# Mutating a nanobody against a Nif11-like precursor from Archangium

The target is a Nif11-like leader peptide family natural product precursor from Archangium.

Target sequence: MPREAFERFRALVLGEPELQGQLRDVRDPAAFLELVVRLGGERGCHFTSEEVRAVWQEARHAWYERWP

Starting nanobody, numbered sequentially along the chain: QVQLVESGGGLVQAGGSLRLSCAASGSISNFLSVGWYRQAPGKQRELVAVINGRGRTNYADSVEGRSTISSDNAKNTVYLQLSSLKPEDTAVYYCNAKRPTLLFPDRIEDYWGQGTQVTVSS

Modelled complex:
């Protein structure tokens, strides 16, 4: 599942301060997606930018369901 | 980074109206919400009005019935129309945008403008 690979990558990022720094400095969302997909693939976490956008959309939907 | 630029503040007489604008440097359709807060001297910053990305709105009791928040996604701009202004509405008005963190989308980032002064004279 694409969410599982992305979640594995996020867990790796939490343990790697240099990786956190690389991702923090990227301000353009399209460039961020390209970087995250590449860095994920280097670590065996294979996902596409479309799959990451789907995760973003799911989080957005959940937020709107909680909207007061 | 998202940049927010407020405009439309100024000096107005009690009973008057103003329209504040918040222009975003990126697409506002990607935000969870865009809203307006205000801070009067010696007081804490308080919510005025907020609109979410699906068009739902929420208003503070102090301005309900006297304010309208709206968005123009084509212009990446959110408006706050204030009417029947009172001296108590005098404050710096700040635009806020909420957006999920790109890597951890269950976390929310806040972006703030520099503020625009609204002064209501009696």
């Amino acid at each position: 599942m694409p969410r599982e690979a992305f979640e594995r990558f996020r867990a790796l990022v939490l343990g790697e301060p240099e990786l956190q720094g690389q991702l923090r400095d990227v301000r353009d969302p399209a460039a961020f997606l390209e970087l995250v997909v590449r860095l994920g693939g280097e670590r065996g976490c294979h996902f596409t930018s479309e799959e990451v956008r789907a995760v973003w959309q799911e989080a957005r939907h959940a937020w709107y369901e909680r909207w007061p | 980074q998202v940049q927010l630029v407020e405009s439309g503040g100024g000096l107005v007489q009690a009973g008057g109206s103003l329209r504040l604008s918040c222009a975003a440097s990126g697409s506002i359709s990607n935000f969870l919400s865009v809203g307006w807060y205000r801070q009067a001297p010696g007081k804490q910053r308080e919510l005025v009005a907020v609109i979410n990305g699906r068009g739902r709105t929420n208003y503070a009791d102090s301005v309900e019935g006297r304010s309208t928040i709206s968005s123009d996604n084509a212009k990446n701009t959110v408006y706050l129309q204030l009417s029947s202004l009172k001296p108590e509405d005098t404050a710096v008005y700040y635009c806020n945008a909420k957006r999920p963190t790109l890597l951890f989308p269950d976390r929310i980032e806040d972006y703030w403008g520099q503020g625009t002064q609204v002064t209501v004279s009696s």

All structures and binding effects described here are computed predictions, not measurements.

## Step 1: S33Y/N52Y/R56M

With S33Y/N52Y/R56M, the binder is predicted to bind less avidly than the starting design, which remains the baseline. Binder S33 and N52 originally rest against target W67, N52 also meets target Y64, and binder R56 only grazes W67. The variant cannot be placed reliably, so its contacts are unknown. The bulky tyrosines may crowd this aromatic patch, but no single mutation can be blamed.

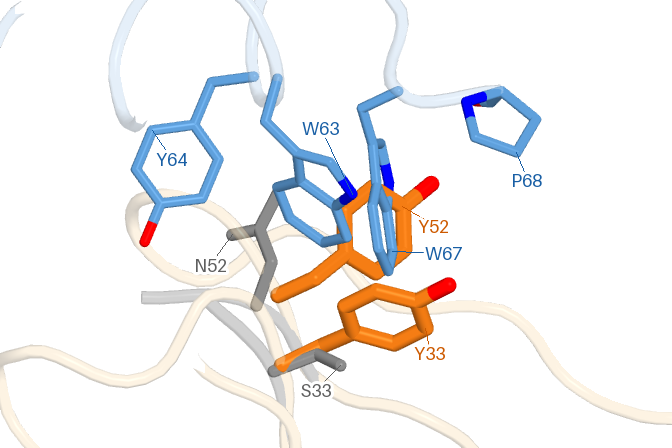
N52Y and S33Y laid onto the earlier design's pose near target W63, Y64, W67 and P68, with old side chains gray, new ones orange and target residues blue. Only one of the repeated predictions is pictured each time, with dashes for its possible hydrogen bonds; the text goes by what most predictions agree on, which may be fewer bonds.

## Step 2: N52T

With N52T included, the binder is expected to outbind the baseline. In CDR2, T52 keeps asparagine's contacts with target Y64 and W67 and also reaches W63. Threonine is compact and carries a methyl group, which plausibly suits these rings better than a polar amide does. Nearby, binder N58 gains contact with W67 as binder S33 loses it. N52T joins the baseline.

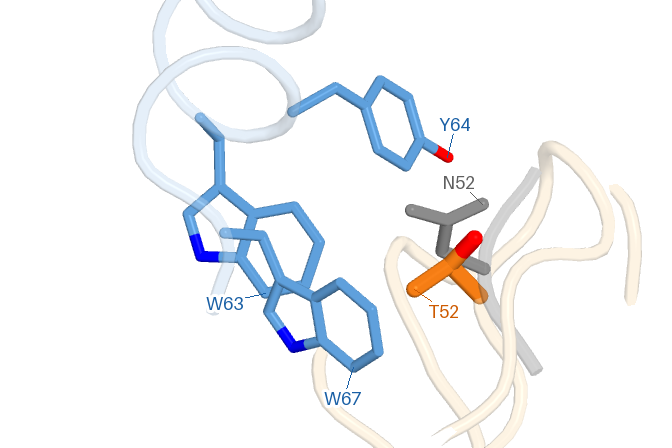
N52T beside target W63, Y64 and W67.

## Step 3: N58K/R99M/P100L

The predicted effect of N58K/R99M/P100L on binding is favorable. Binder position 58 still lies against target W67, and position 99 still only brushes target R27. The clearest change is in CDR3, where P100 hardly reached target R60 and L100 now covers the helical target residues W56 and A59. Added hydrophobic burial is a reasonable explanation, although leucine is not tested alone. All three mutations are carried forward.

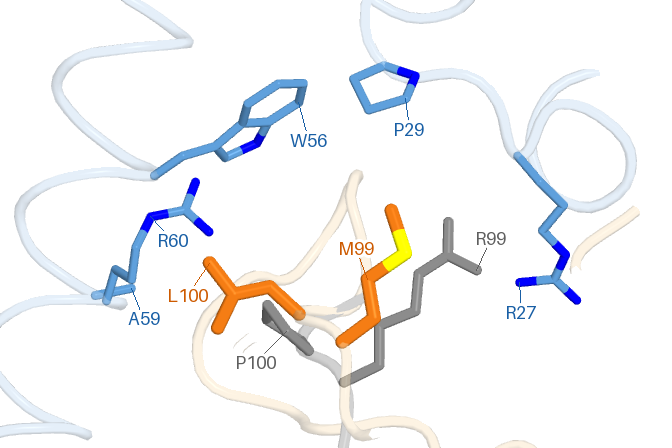
P100L and R99M with target R27, P29, W56, A59 and R60.

## Step 4: F104Y

F104Y appears to leave predicted binding about the same. Binder F104 lies against target R10 and L14. Tyrosine keeps the R10 contact and adds a hydrogen bond to that residue's backbone, but no longer meets L14. The polar gain may simply offset the hydrophobic loss. The baseline keeps F104.

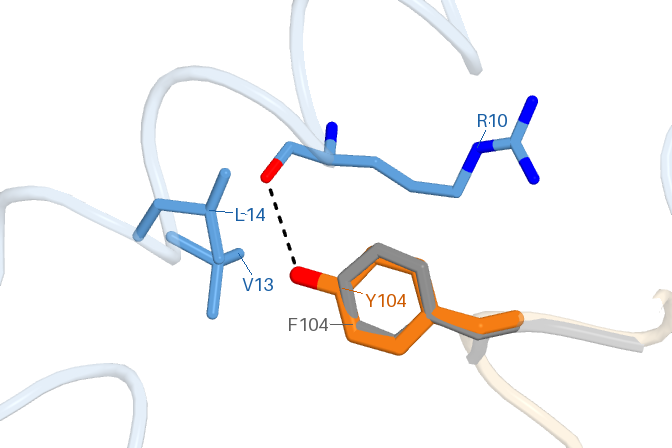
F104Y beside target R10, V13 and L14.

## Step 5: G53S/R54I/F104Y

With G53S/R54I/F104Y, the binder is predicted to bind much as before. Serine gives binder position 53 hydrogen bonds to target R60 and Y64, while I54 leans on Y64 as arginine did. Binder Y104 again gives up target L14, and binder T52 loses Y64. The gains and losses may cancel, and the baseline is unchanged.

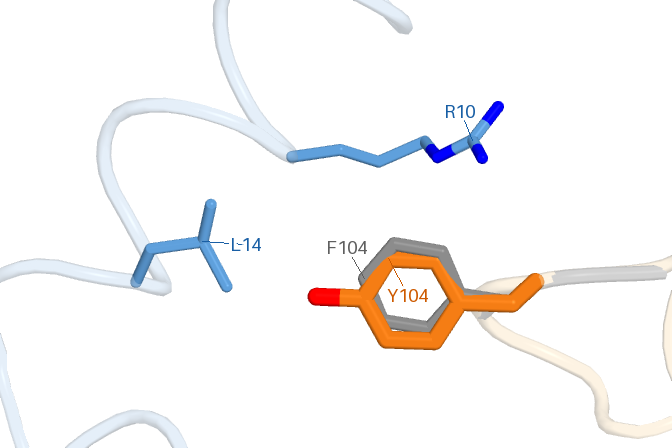
F104Y with target R10 and L14.

## Step 6: F31L/S33A/T57D

F31L/S33A/T57D appears to impair predicted binding. Binder positions 31 and 57 stay at the fringe, by target Y64 and W67 respectively, while A33 makes fuller contact with target W63. The losses occur elsewhere: binder N30 leaves target P29, binder L100 leaves target W56, and the salt bridge from binder E109 to target R27 breaks. This suggests an indirect effect on how the loops sit. None of the mutations is kept.

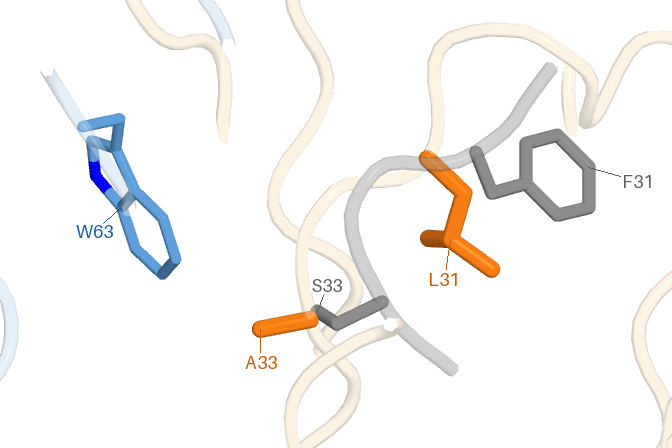
F31L and S33A with target W63.

## Step 7: L32E

The computed effect of L32E on binding is strongly unfavorable. In CDR1, L32 nestles against target R60 and W63, and its backbone forms a hydrogen bond to target Y64. With glutamate, no dependable binding arrangement emerges. An acid might seem a natural partner for R60, but leucine probably supplies a nonpolar surface that a charged group cannot replace. L32 stays.

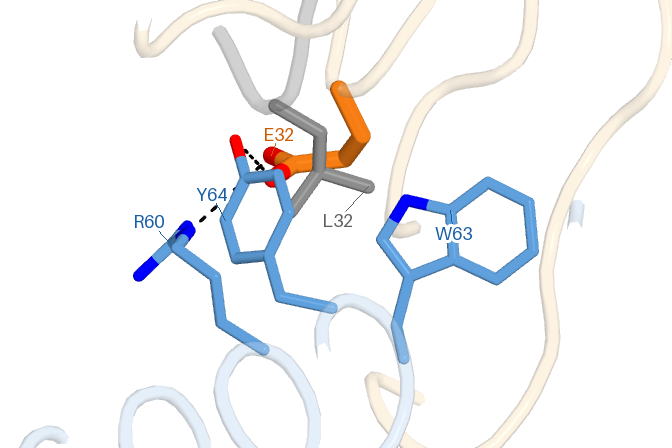
L32E with target R60, W63 and Y64.

## Step 8: L32W/G53E/L103Q

L32W/G53E/L103Q appears to impair predicted binding severely and is not kept. Binder L103 normally sits in a largely hydrophobic pocket formed by target F6, F9, R10, V13 and F32. Glutamine would bring a polar amide into it, while tryptophan enlarges binder position 32 and glutamate adds charge at 53. Any of these could hurt, and the variant's placement is too uncertain to separate them.

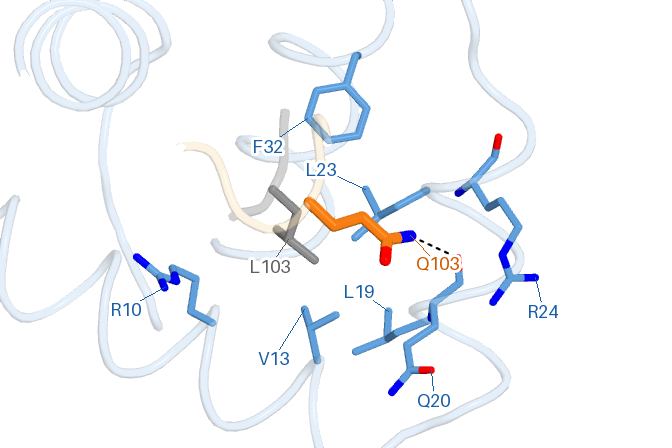
L103Q with target R10, V13, L19, Q20, L23, R24 and F32.

## Step 9: G53S/T101N/F104Y

With G53S/T101N/F104Y, the binder is predicted to bind more avidly, and all three mutations enter the baseline. Binder S53 forms hydrogen bonds to target R60 and Y64, and binder Y104 to the backbone of target R10. Binder L32 and T52 lose their links to Y64.

G53S and F104Y also appear in the neutral step 5, so the difference lies in adding T101N, retaining binder R54, or both. Position 101 has no persistent target contact before or after, so the contacts do not settle the question.

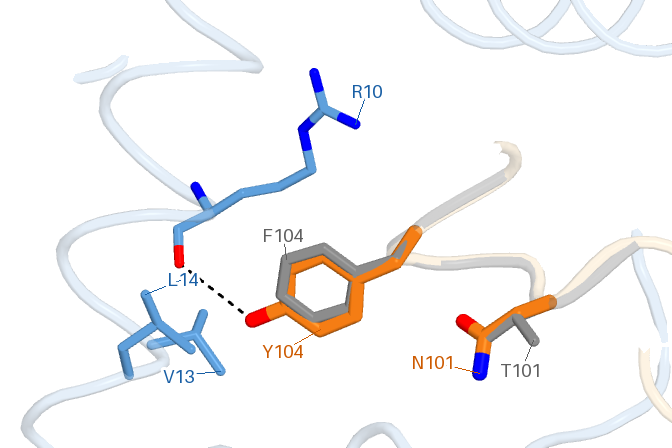
F104Y and T101N with target R10, V13 and L14.

## Step 10: L32M/K98R/P105L

As long as it carries L32M/K98R/P105L, the binder is expected to fall far short of the baseline. Binder M32 adds target Y64 to R60 and W63, and L105 extends from target W56 to V55 and A59. R98 loses lysine's faint contact with W63. Meanwhile, binder L100 loses W56 and binder L103 loses target L23. Proline restricts the backbone, so its removal may reshape CDR3 at a cost that extra contacts cannot repay. The baseline stands.

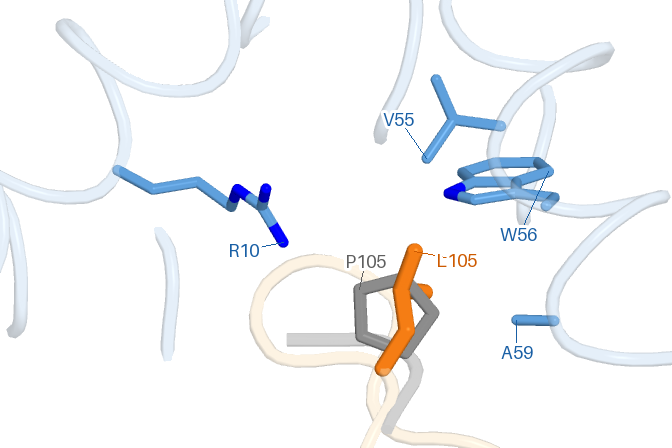
P105L with target R10, V55, W56 and A59.

## Step 11: K98N/L100F/Y104H

For K98N/L100F/Y104H, the binding prediction is unfavorable. Binder F100 keeps target W56 and R60 but misses A59, perhaps because a flat ring fits this helix less well than leucine. H104 stays against target R10 without tyrosine's hydrogen bond, and N98 makes no lasting contact. In CDR2, hydrogen bonds to target R60 and the W67 backbone also disappear, so the cost may be spread out. The set is dropped.

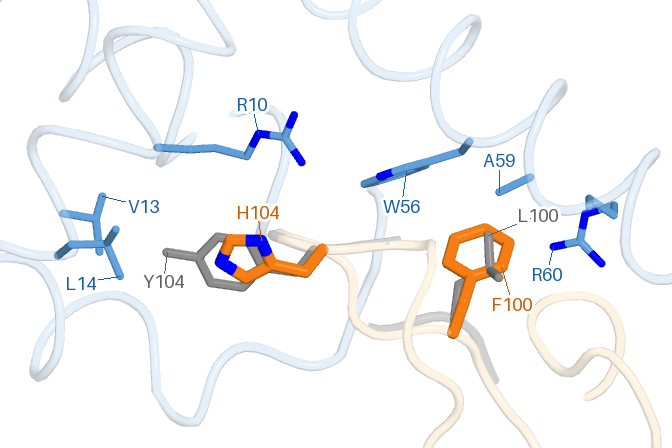
L100F and Y104H with target R10, V13, L14, W56, A59 and R60.

## Step 12: S53E/R56L/I108R

S53E/R56L/I108R appears to weaken predicted binding greatly, even though binder E53 forms a salt bridge with target R60. L56 lies against target Y64 and W67 but lacks arginine's hydrogen bond to the W67 backbone. R108 places a charged side chain against target W63, where isoleucine offered a nonpolar one. The lost bond and the cost of partly burying charges may outweigh the salt bridge. The baseline is retained.

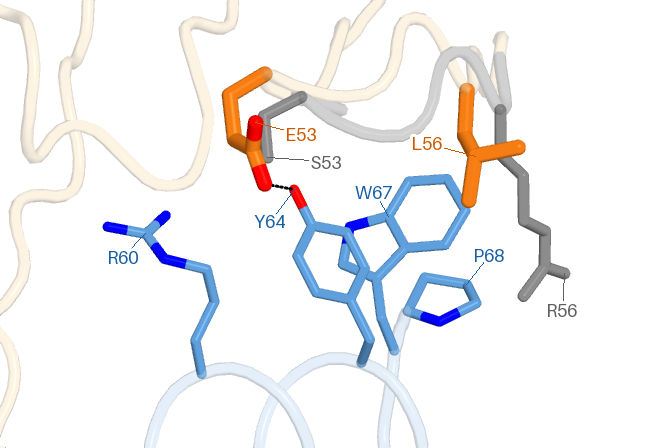
S53E and R56L with target R60, Y64, W67 and P68.

## Step 13: S53D/L103F/P105G

With S53D/L103F/P105G, the binder is predicted to bind less avidly. Binder D53 pairs with target R60, but binder R54 now lies close to that same positive charge. F103 retains leucine's pocket contacts, reaches target V36 and makes a backbone hydrogen bond to target Q20. G105 trades proline's contact with target W56 for a backbone bond to target R10. Charge repulsion, a looser loop or a strained pocket could each contribute, and nothing is carried forward.

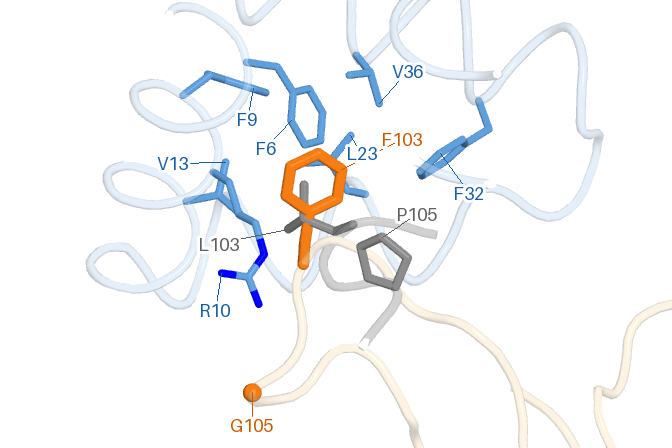
L103F and P105G with target F6, F9, R10, V13, L23, F32 and V36.

## Step 14: S29D/I108F/E109Q

With S29D/I108F/E109Q included, the binder is expected to underperform the baseline by a wide margin. Neutral Q109 cannot maintain glutamate's salt bridge to target R27, a plausible source of the loss. F108 still meets target W63, though with more bulk, and D29 bonds to target R60 through its backbone without forming a salt bridge. Binder L102 also loses R27, and binder K58 loses target W67. The baseline does not change.

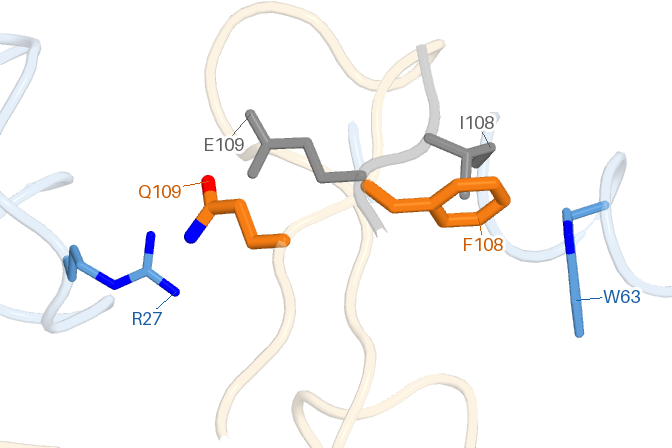
I108F and E109Q with target R27 and W63.

## Step 15: F31Y/S33D/L103F

The modelled effect of F31Y/S33D/L103F on binding is unfavorable. Binder Y31 gains a backbone hydrogen bond to target R60, D33 gains a hydrogen bond to target W67, and F103 again reaches target V36. However, binder T52 loses target W63, and binder R56 loses its bond to the W67 backbone. An acid against W63 may unsettle the aromatic patch. Both L103F variants fare worse, though neither isolates that mutation. The set is not adopted.

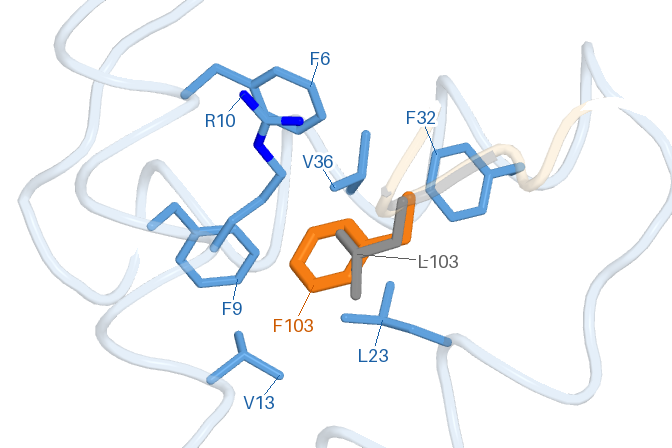
L103F among target F6, F9, R10, V13, L23, F32 and V36.

## Step 16: L32I/T57F/L103D

L32I/T57F/L103D appears to reduce predicted binding sharply, and the complex cannot be modelled with confidence. Aspartate at binder position 103 would put a charge into the hydrophobic pocket, which is usually costly. I32 also changes the shape presented to target R60 and W63, and F57 adds bulk near target W67, so the cause may be shared. The baseline stays.

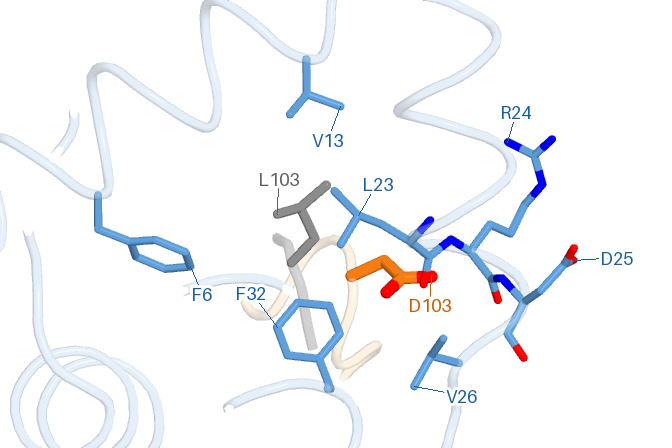
L103D laid onto the earlier design's pose, with target F6, V13, L23, R24, D25, V26 and F32.

## Step 17: F31D/S33D/R54F

With F31D/S33D/R54F, the binder is predicted to bind far less avidly. Both new aspartates form salt bridges with target R60, and binder position 54 shifts from target Y64 to R60. At the same time, binder L32 loses both R60 and target W63, and binder T52 loses W63 too. The charge pairs seem to come at the expense of more valuable nonpolar contact. These mutations are left behind.

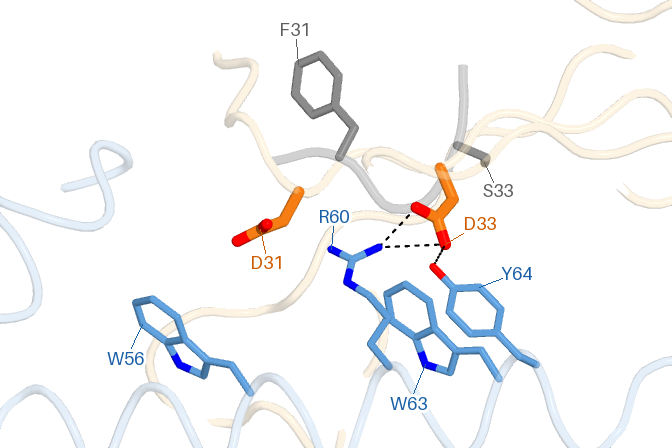
F31D and S33D with target W56, R60, W63 and Y64.

## Step 18: L32I/V50I/Y104N

As long as it carries L32I/V50I/Y104N, the binder is expected to bind much more weakly than the baseline, so the set is not kept. Binder I32 keeps target W63 but exchanges R60 for Y64, while I50 meets target W67 as valine did. N104 still touches and bonds to target R10, but without a ring or the bond to its backbone. Binder T52 loses W63 and binder S53 loses its bond to R60, suggesting that modest shape changes can disturb their neighbors.

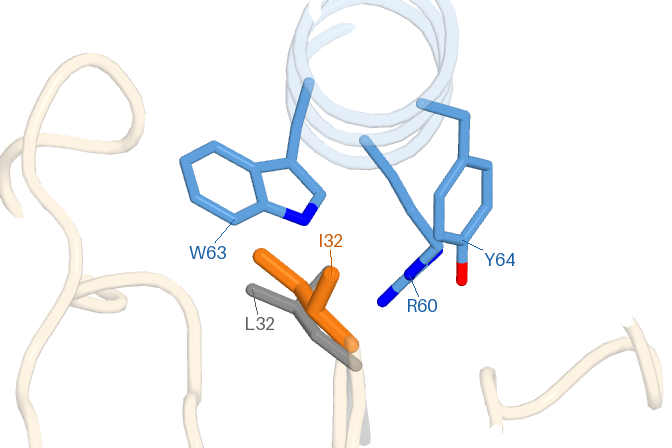
L32I with target R60, W63 and Y64.

## The final design

The best design overall comes from step 9 and carries N52T/G53S/N58K/R99M/P100L/T101N/F104Y. It is predicted to bind far better than the starting nanobody, and its interface is modelled with confidence.

Final sequence: QVQLVESGGGLVQAGGSLRLSCAASGSISNFLSVGWYRQAPGKQRELVAVITSRGRTKYADSVEGRSTISSDNAKNTVYLQLSSLKPEDTAVYYCNAKMLNLLYPDRIEDYWGQGTQVTVSS

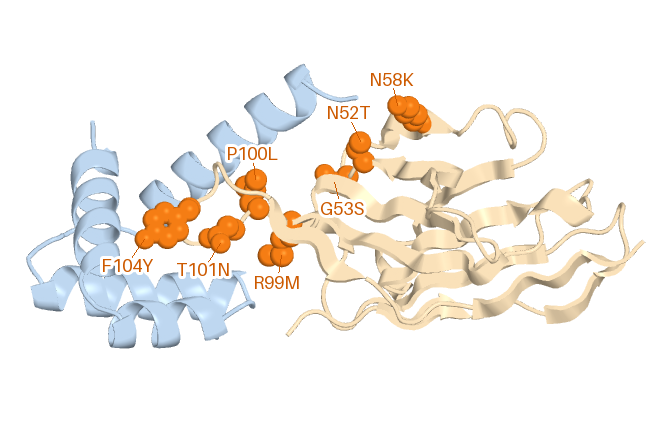
The whole final complex, with the target pale blue, the binder pale orange and the side chains that differ from the start shown as orange spheres.

## What this target wants from a binder

The predictions favor a CDR3 with a hydrophobic center. Binder L103 fills the pocket of target F6, F9, R10, V13, L23 and F32, while binder L100, L102 and P105 gather around target W56, and binder I108 covers target W63. At the edges, the favored designs have phenylalanine or tyrosine at binder 104 against target R10, and glutamate at binder 109 opposite target R27.

Around target R60, W63, Y64 and W67, they favor leucine at binder 32 and compact side chains nearby: S33, V50, T52 and the hydrogen-bonding S53. The longer binder residues R54, R56 and K58 lie along Y64 or W67. The preferences for L32 over glutamate and T52 over asparagine rest on single mutations, whereas most others are inferred from combinations.

The predictions argue against polar or charged replacements for binder L32 and L103, large rings at 33 and 52, and giving up P105 or E109. They also discourage adding acids around target R60, since every variant that gains a salt bridge there fares worse. A new contact is best judged together with the existing ones it displaces.